Researcher: The target is a phage tail assembly protein from Marinomonas, possibly just one domain of it, and the binder is an antibody Fv.

Target sequence: MSKELLKEKEVALSDGRIVKVRKPKLRDIRIHFSEPNLEERQIAIVGTLAQMTVDELDALDYDDFILLKDTAESFLSSTGAVA

Starting heavy and light chains: VH: EVQLVQSGAEVKKPGASVKVSCKASGYDFTDDYIYWVRQAPGQGLEWIGEIDPDDGETNFNEKFKSRATLTVDTSTSTAYLELSSLRSEDTAVYYCARDIFEEYWGQGTLVTVSS VL: DIQMTQSPSSLSASVGDRVTITCKASQNVLSPVAWFQQKPGKAPKGLIRSTSTLESGVPSRFSGSGSGTDFTLTISSLQPEDFATYYCQQLNPNSITFGQGTKVEIK

Backbone model:
Amino acid sequence: MSKELLKEKEVALSDGRIVKVRKPKLRDIRIHFSEPNLEERQIAIVGTLAQMTVDELDALDYDDFILLKDTAESFLSSTGAVA
Amino acid sequence: EVQLVQSGAEVKKPGASVKVSCKASGYDFTDDYIYWVRQAPGQGLEWIGEIDPDDGETNFNEKFKSRATLTVDTSTSTAYLELSSLRSEDTAVYYCARDIFEEYWGQGTLVTVSS
Amino acid sequence: DIQMTQSPSSLSASVGDRVTITCKASQNVLSPVAWFQQKPGKAPKGLIRSTSTLESGVPSRFSGSGSGTDFTLTISSLQPEDFATYYCQQLNPNSITFGQGTKVEIK
């Protein structure tokens, strides 16, 4: 399978919305480094990449949040690099 | 040492455009975002937008999105803000700044819009 | 967009006083808040990033705290060189917002 360098991916949520998730840059992650709780940090990173406010994130079904998180993480798998 | 050096003061008429430059030195220009912020006389700071010099991607304050253009020239390590359709309320000092985590600011460029 | 409202707009205090400036977001913020100091005729200078982390070279009398919608900058013992205007800043998706500023005057 050929991997392309994408700037964003579209995600269809369970309610039919299409959400664009940006490819992460270090800045998108680093702005959340002060959050020591890993789960809260992951939530904040997903919100940044999906361009969602706190209110919008809080309204998501959990499965939809996981889909967005998995989409964000998928950008890293295209390199095959070990962390 | 890191420096951001901006172009000189501008005087413009309403309806014109202005282009402010910001030349960076002392670091790898493509490593960090460049932000643009303005400050009207006696007023607070207002974010205009930002650009990633590595790929040219931008984010804008919605207020400016239709009138502002951010560009970079990596061969000269220079960022540019162009603001079109100027109005008197666009009179301000315009600042460029490097990434908020290793914060360095340009000296500011006064843009005066008057008829 | 998220609006950041600072209070007070200005204050006067004596050298040695404890000064507290608050910044209130119009909704919960995902990102940590930063604080900036600006003296007349100068570009802003970073004081605090990530709500509570002092920037390099910033005196320990400055501190930041807060979460959710409420954030505070504190100067534990005001010094003459602290005469300035202070701004909070937040980063939310596709948006950076500053508070309107708080002018601190030394009596």

What is the site like?

Modeller: It is largely helix and loop. Numbering sequentially along each chain, target Lys25 and Arg27 offer positive charge, Ile31, Ala44 and Val54 offer nonpolar surface, and Gln51 offers hydrogen bonds. All structures and binding outcomes here are computational estimates, and none has been measured.

Researcher: Quick check on heavy-chain Glu50Asp/Asp99Gln: predicted gain, loss, or wash?

Modeller: Loss. Glu50 forms a salt bridge with target Arg27, and Asp99 grazes the same arginine. With one acid shortened and the other neutralized, no reliable pose emerges. Arg27 may need negative charge within close reach.

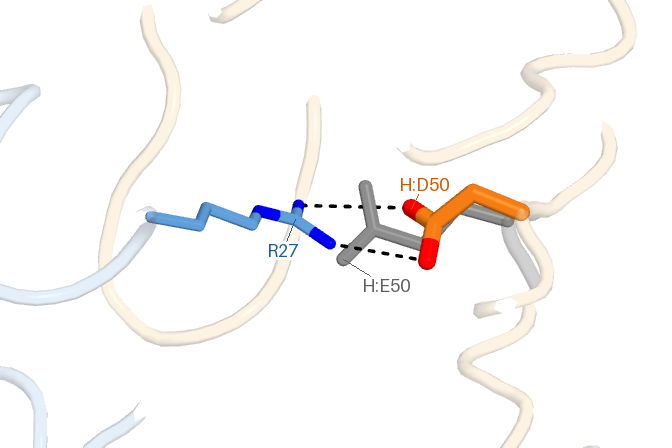
Heavy-chain Glu50Asp beside target Arg27, with the old side chain gray, the new one orange and target residues blue. These views use one predicted model apiece and draw its polar contacts as dashes; the discussion ignores those that don't recur across predictions.

Researcher: Choose one label for the predicted effect of light-chain Pro93Gly/Asn94Glu: beneficial, detrimental, or neutral.

Modeller: Beneficial, by a wide margin, so this becomes the incumbent. Pro93 and Asn94 both lie against target Gln51 in CDR-L3. Glu94 keeps the asparagine's hydrogen bond to Gln51 and adds a salt bridge to target Arg22, while Gly93 only brushes Arg22 and Thr48. CDR-L1 also gains contacts: Val29 meets target Thr53, and Asn28 and Leu30 form backbone hydrogen bonds with target Val54 and His32, respectively. Glycine's flexibility may let the new acid reach its partner.

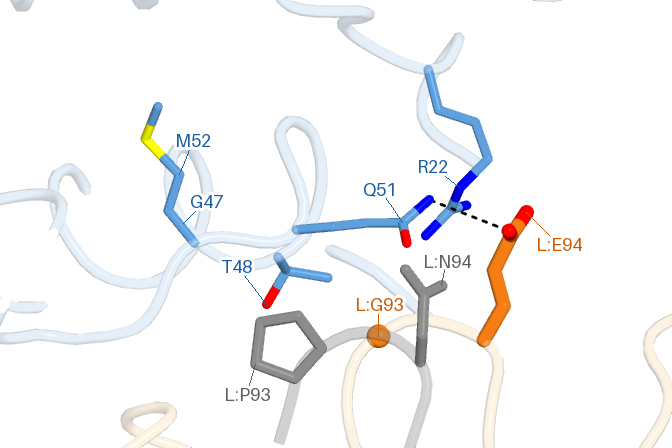
Light-chain Pro93Gly/Asn94Glu with target Arg22, Gly47, Thr48, Gln51 and Met52.

Researcher: Is the binder predicted to bind better with light-chain Ser31Ile/Glu94Asn?

Modeller: No, much worse. Ser31 only skims target Ile31 and His32, but Glu94 supplies the bridge to Arg22, which neutral asparagine cannot make. The complex has no dependable pose. Losing that charge plausibly matters, though isoleucine's bulk could contribute.

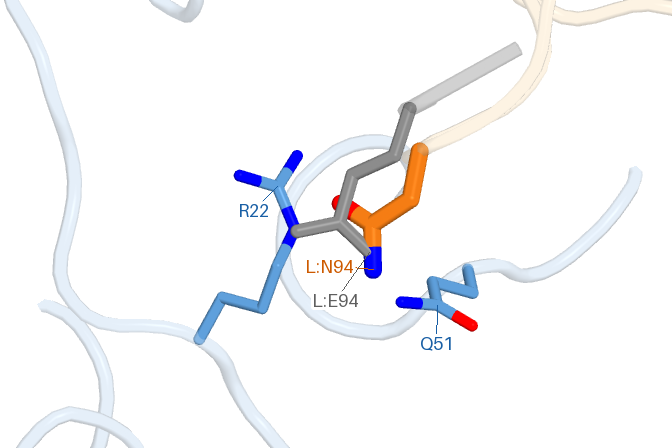
Light-chain Glu94Asn with target Arg22 and Gln51.

Researcher: Suppose someone swaps in heavy-chain Asp55Tyr/Ile100Met. Is that an upgrade for predicted binding?

Modeller: No, a steep downgrade. Asp55 pairs with target Lys7 and Lys25. Tyr55 instead hydrogen-bonds to target Glu8 and rests against Arg22, with the binder in a different pose. Ile100 has only a faint contact with target Ile31, and Met100 has no consistent one. The lost acid may help hold the original orientation.

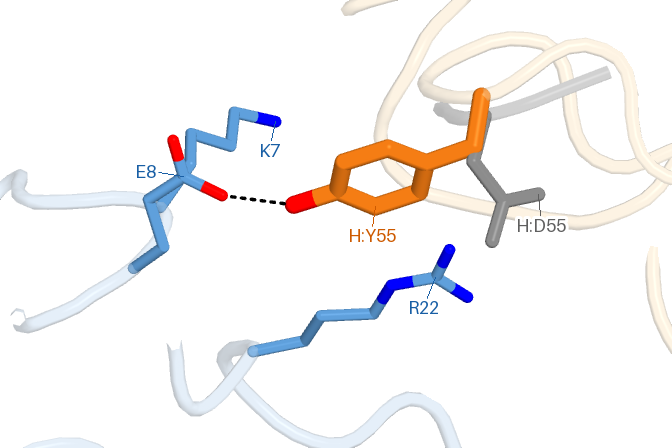
Heavy-chain Asp55Tyr with target Lys7, Glu8 and Arg22, the old binder laid onto the new pose.

Researcher: Would heavy-chain Phe101Ser with light-chain Leu30Asn tighten or loosen the modelled grip?

Modeller: Loosen it greatly. Phe101 lies against target Arg27, Arg30 and Ile31, and Leu30 sits on target Ile43, Ala44 and Val54. With smaller polar residues at both places, the binder finds no convincing placement, probably because it buries less nonpolar surface.

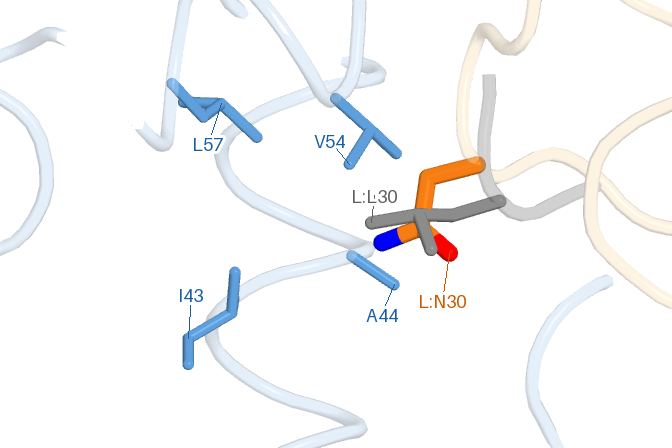
Light-chain Leu30Asn with target Ile43, Ala44, Val54 and Leu57.

Researcher: Does heavy-chain Glu50Asp/Asp55Ser cost us any predicted binding?

Modeller: Yes, a great deal. The acid facing target Arg27 gets shorter, the one facing Lys7 and Lys25 disappears, and the pose becomes uncertain. Both designs with Asp50 fare badly, suggesting that glutamate's reach matters, although each also removes another acid.

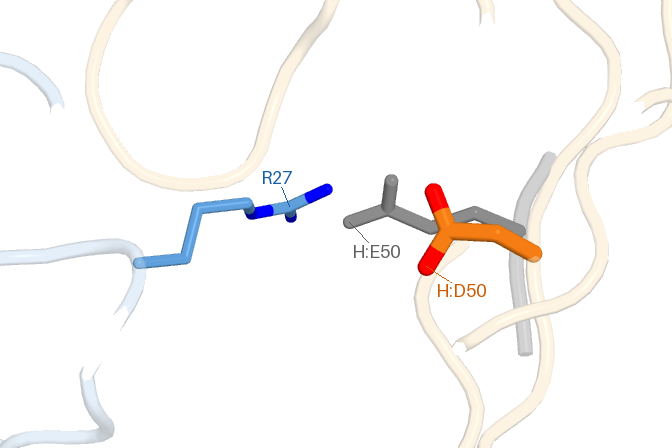
Heavy-chain Glu50Asp with target Arg27, the variant laid onto the earlier design's pose.

Researcher: Heavy-chain Tyr33Phe with light-chain Leu30Thr: expected gain, loss, or wash?

Modeller: A large loss. Tyr33 rests against target Lys25 and Arg27, and phenylalanine keeps its ring but lacks the hydroxyl. Threonine is shorter and more polar than Leu30, so it probably covers target Ile43, Ala44 and Val54 poorly. With no trustworthy pose, either change could be responsible.

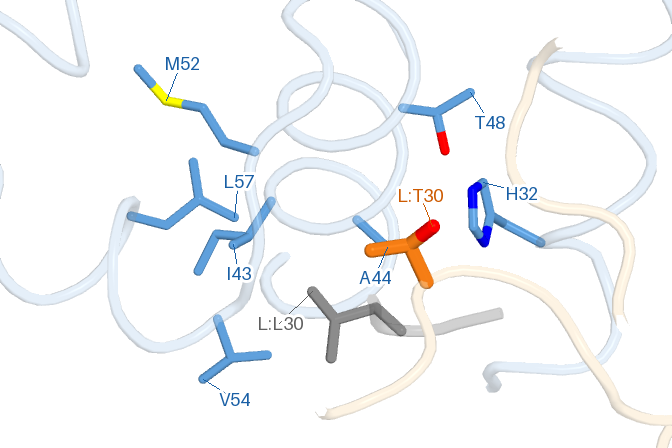
Light-chain Leu30Thr with target His32, Ile43, Ala44, Thr48, Met52, Val54 and Leu57, the variant laid onto the earlier design's pose.

Researcher: Which label fits the prediction for heavy-chain Asp99Arg with light-chain Val29Ala?

Modeller: Strongly detrimental. In the incumbent, Asp99 forms a salt bridge with target Arg27, so arginine there would set like charges together. Alanine also trims the side chain touching target Thr53. No clear pose results, and repulsion is a plausible cause.

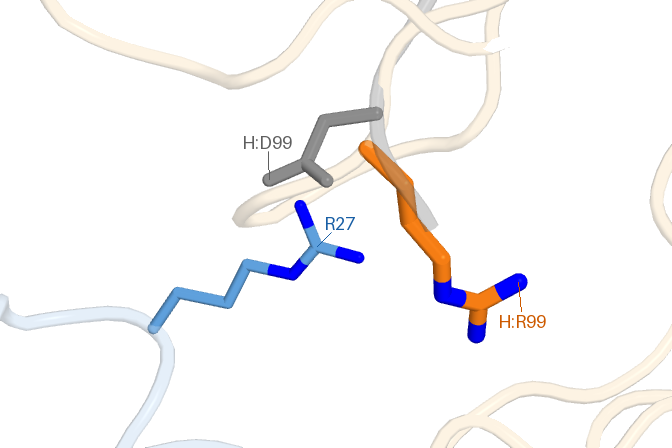
Heavy-chain Asp99Arg with target Arg27.

Researcher: Is binding expected to improve with heavy-chain Tyr33Leu and light-chain Leu91Thr?

Modeller: No, it is far worse. Tyr33 covers target Lys25 and Arg27, while Leu91 meets Arg27 and Ile31. Both replacements are smaller, and the placement is unreliable. The long stems of lysine and arginine may need packing as well as their tips needing acids.

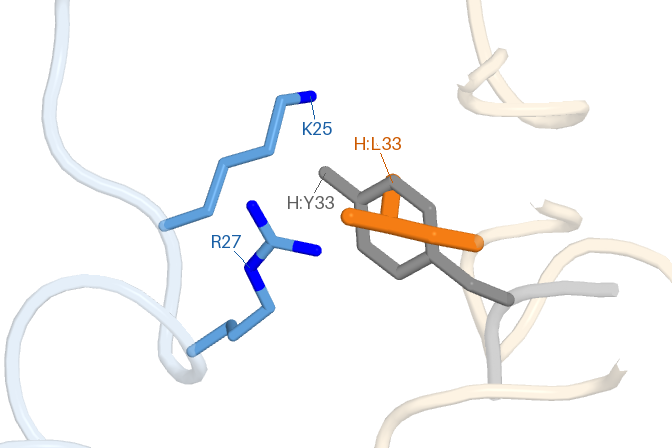
Heavy-chain Tyr33Leu with target Lys25 and Arg27.

Researcher: Would light-chain Leu30Met/Gly93Glu be a predicted upgrade?

Modeller: No, a major downgrade, without a credible pose. Methionine stays nonpolar but may fit target Ile43, Ala44 and Val54 less well than branched leucine. Glutamate adds bulk and charge where glycine just brushes target Arg22 and Thr48. Their effects cannot be separated.

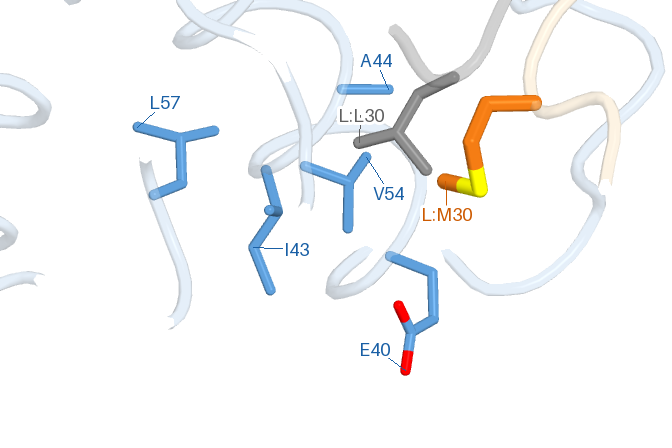
Light-chain Leu30Met with target Glu40, Ile43, Ala44, Val54 and Leu57.

Researcher: Does light-chain Ser50Thr/Gly93Pro tighten or loosen the computed grip?

Modeller: It loosens it sharply. Ser50 hardly meets target Ser34 and Gly93 makes little contact, so contacts don't explain why the pose becomes doubtful. Proline is accommodated in the starting design, but its rigidity may hinder neighbouring Glu94 from reaching target Arg22.

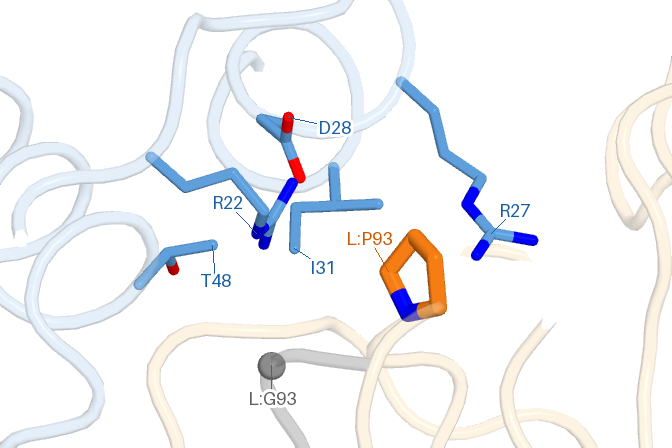
Light-chain Gly93Pro with target Arg22, Arg27, Asp28, Ile31 and Thr48, the variant laid onto the earlier design's pose.

Researcher: Is there a predicted binding cost to heavy-chain Glu57Asp with light-chain Val29Tyr?

Modeller: No, it gains binding and becomes the incumbent. Asp57 preserves the salt bridge to target Lys25. Where Val29 reaches only target Thr53, Tyr29 spreads across Gln51, Met52 and Thr53. That broader coverage may explain the gain, even though light-chain Leu30 gives up its contact with target Ile43 and its hydrogen bond to His32.

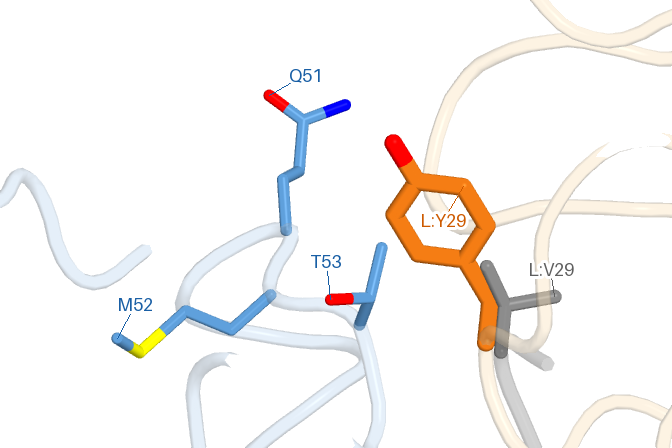
Light-chain Val29Tyr with target Gln51, Met52 and Thr53.

Researcher: Heavy-chain Asp54Phe with light-chain Ser31Val: modelled gain, loss, or wash?

Modeller: Gain, and both changes join the incumbent. Neither residue at heavy-chain 54 touches the target consistently. Ser31 skims target His32, and Val31 skims His32 and Thr48. These faint contacts don't account for the improvement.

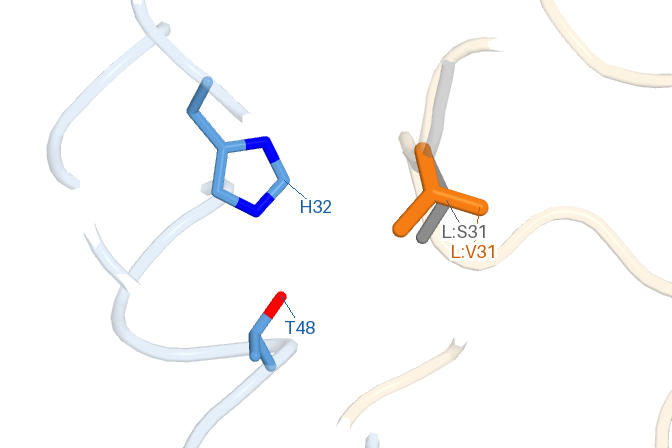
Light-chain Ser31Val with target His32 and Thr48.

Researcher: Beneficial, detrimental, or neutral in the prediction: heavy-chain Asp57Glu with light-chain Tyr29Gln?

Modeller: Highly detrimental, with no secure pose. Glu57 bridges to target Lys25 in earlier designs, just as Asp57 does, so suspicion falls more on Gln29. A flexible polar side chain may be a poor substitute for the ring lying across target Gln51, Met52 and Thr53.

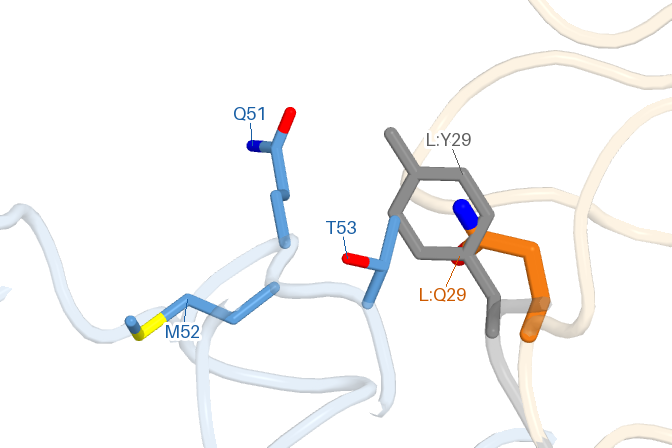
Light-chain Tyr29Gln with target Gln51, Met52 and Thr53.

Researcher: Does heavy-chain Tyr33Ser/Asp99Gly give better predicted binding?

Modeller: No, worse, so the incumbent stays. Tyr33 hydrogen-bonds to target Lys25 and lies against both it and Arg27, whereas Ser33 scarcely reaches Arg27. Gly99 loses the aspartate's salt bridge to that arginine. Both losses plausibly weaken the hold on this basic patch.

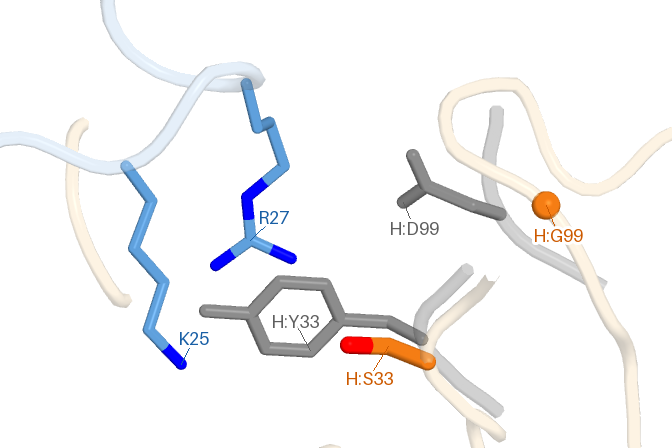
Heavy-chain Tyr33Ser/Asp99Gly with target Lys25 and Arg27.

Researcher: Which design comes out best overall?

Modeller: The one carrying heavy-chain Asp54Phe/Glu57Asp and light-chain Val29Tyr/Ser31Val/Pro93Gly/Asn94Glu. Its interface is confidently modelled, and its predicted binding is far better than the starting design's.

Final sequences: VH: EVQLVQSGAEVKKPGASVKVSCKASGYDFTDDYIYWVRQAPGQGLEWIGEIDPFDGDTNFNEKFKSRATLTVDTSTSTAYLELSSLRSEDTAVYYCARDIFEEYWGQGTLVTVSS VL: DIQMTQSPSSLSASVGDRVTITCKASQNYLVPVAWFQQKPGKAPKGLIRSTSTLESGVPSRFSGSGSGTDFTLTISSLQPEDFATYYCQQLNGESITFGQGTKVEIK

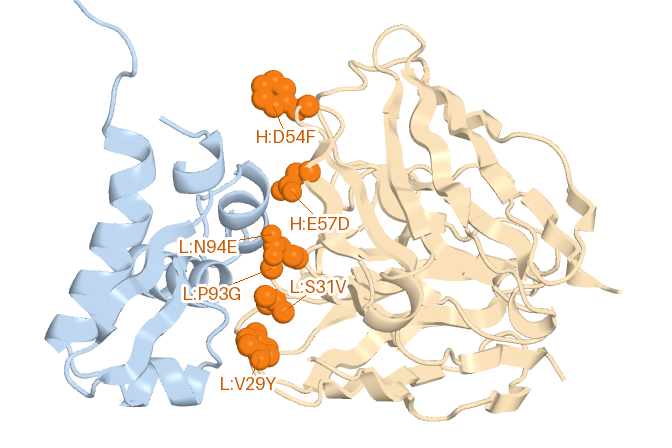
The whole final complex, with the target pale blue, the binder pale orange and side chains that differ from the start as orange spheres.

Researcher: So what does this target want from a binder?

Modeller: The predictions favor acids facing its basic residues: heavy-chain Asp52, Asp55 and Asp57 at target Lys25, heavy-chain Glu50 and Asp99 at Arg27, and light-chain Glu94 at Arg22, with flexible Gly93 beside it.

They also favor aromatic and nonpolar cover. Heavy-chain Tyr33 lies over target Lys25 and Arg27, while heavy-chain Phe101 and light-chain Leu91 meet Arg27 and Ile31. Light-chain Leu30 sits on target Ala44 and Val54, and Tyr29 spans target Gln51 to Thr53. Hydrogen bonds from light-chain Asn92 to target Gln51, and from the Asn28 backbone to target Val54, round out the interface.

Because the changes come in pairs, individual roles remain inferences. Still, the predictions argue against neutralizing or reversing those acids, shortening heavy-chain Glu50, replacing light-chain Gly93 or Leu30, and swapping the large packing residues for smaller or more polar ones.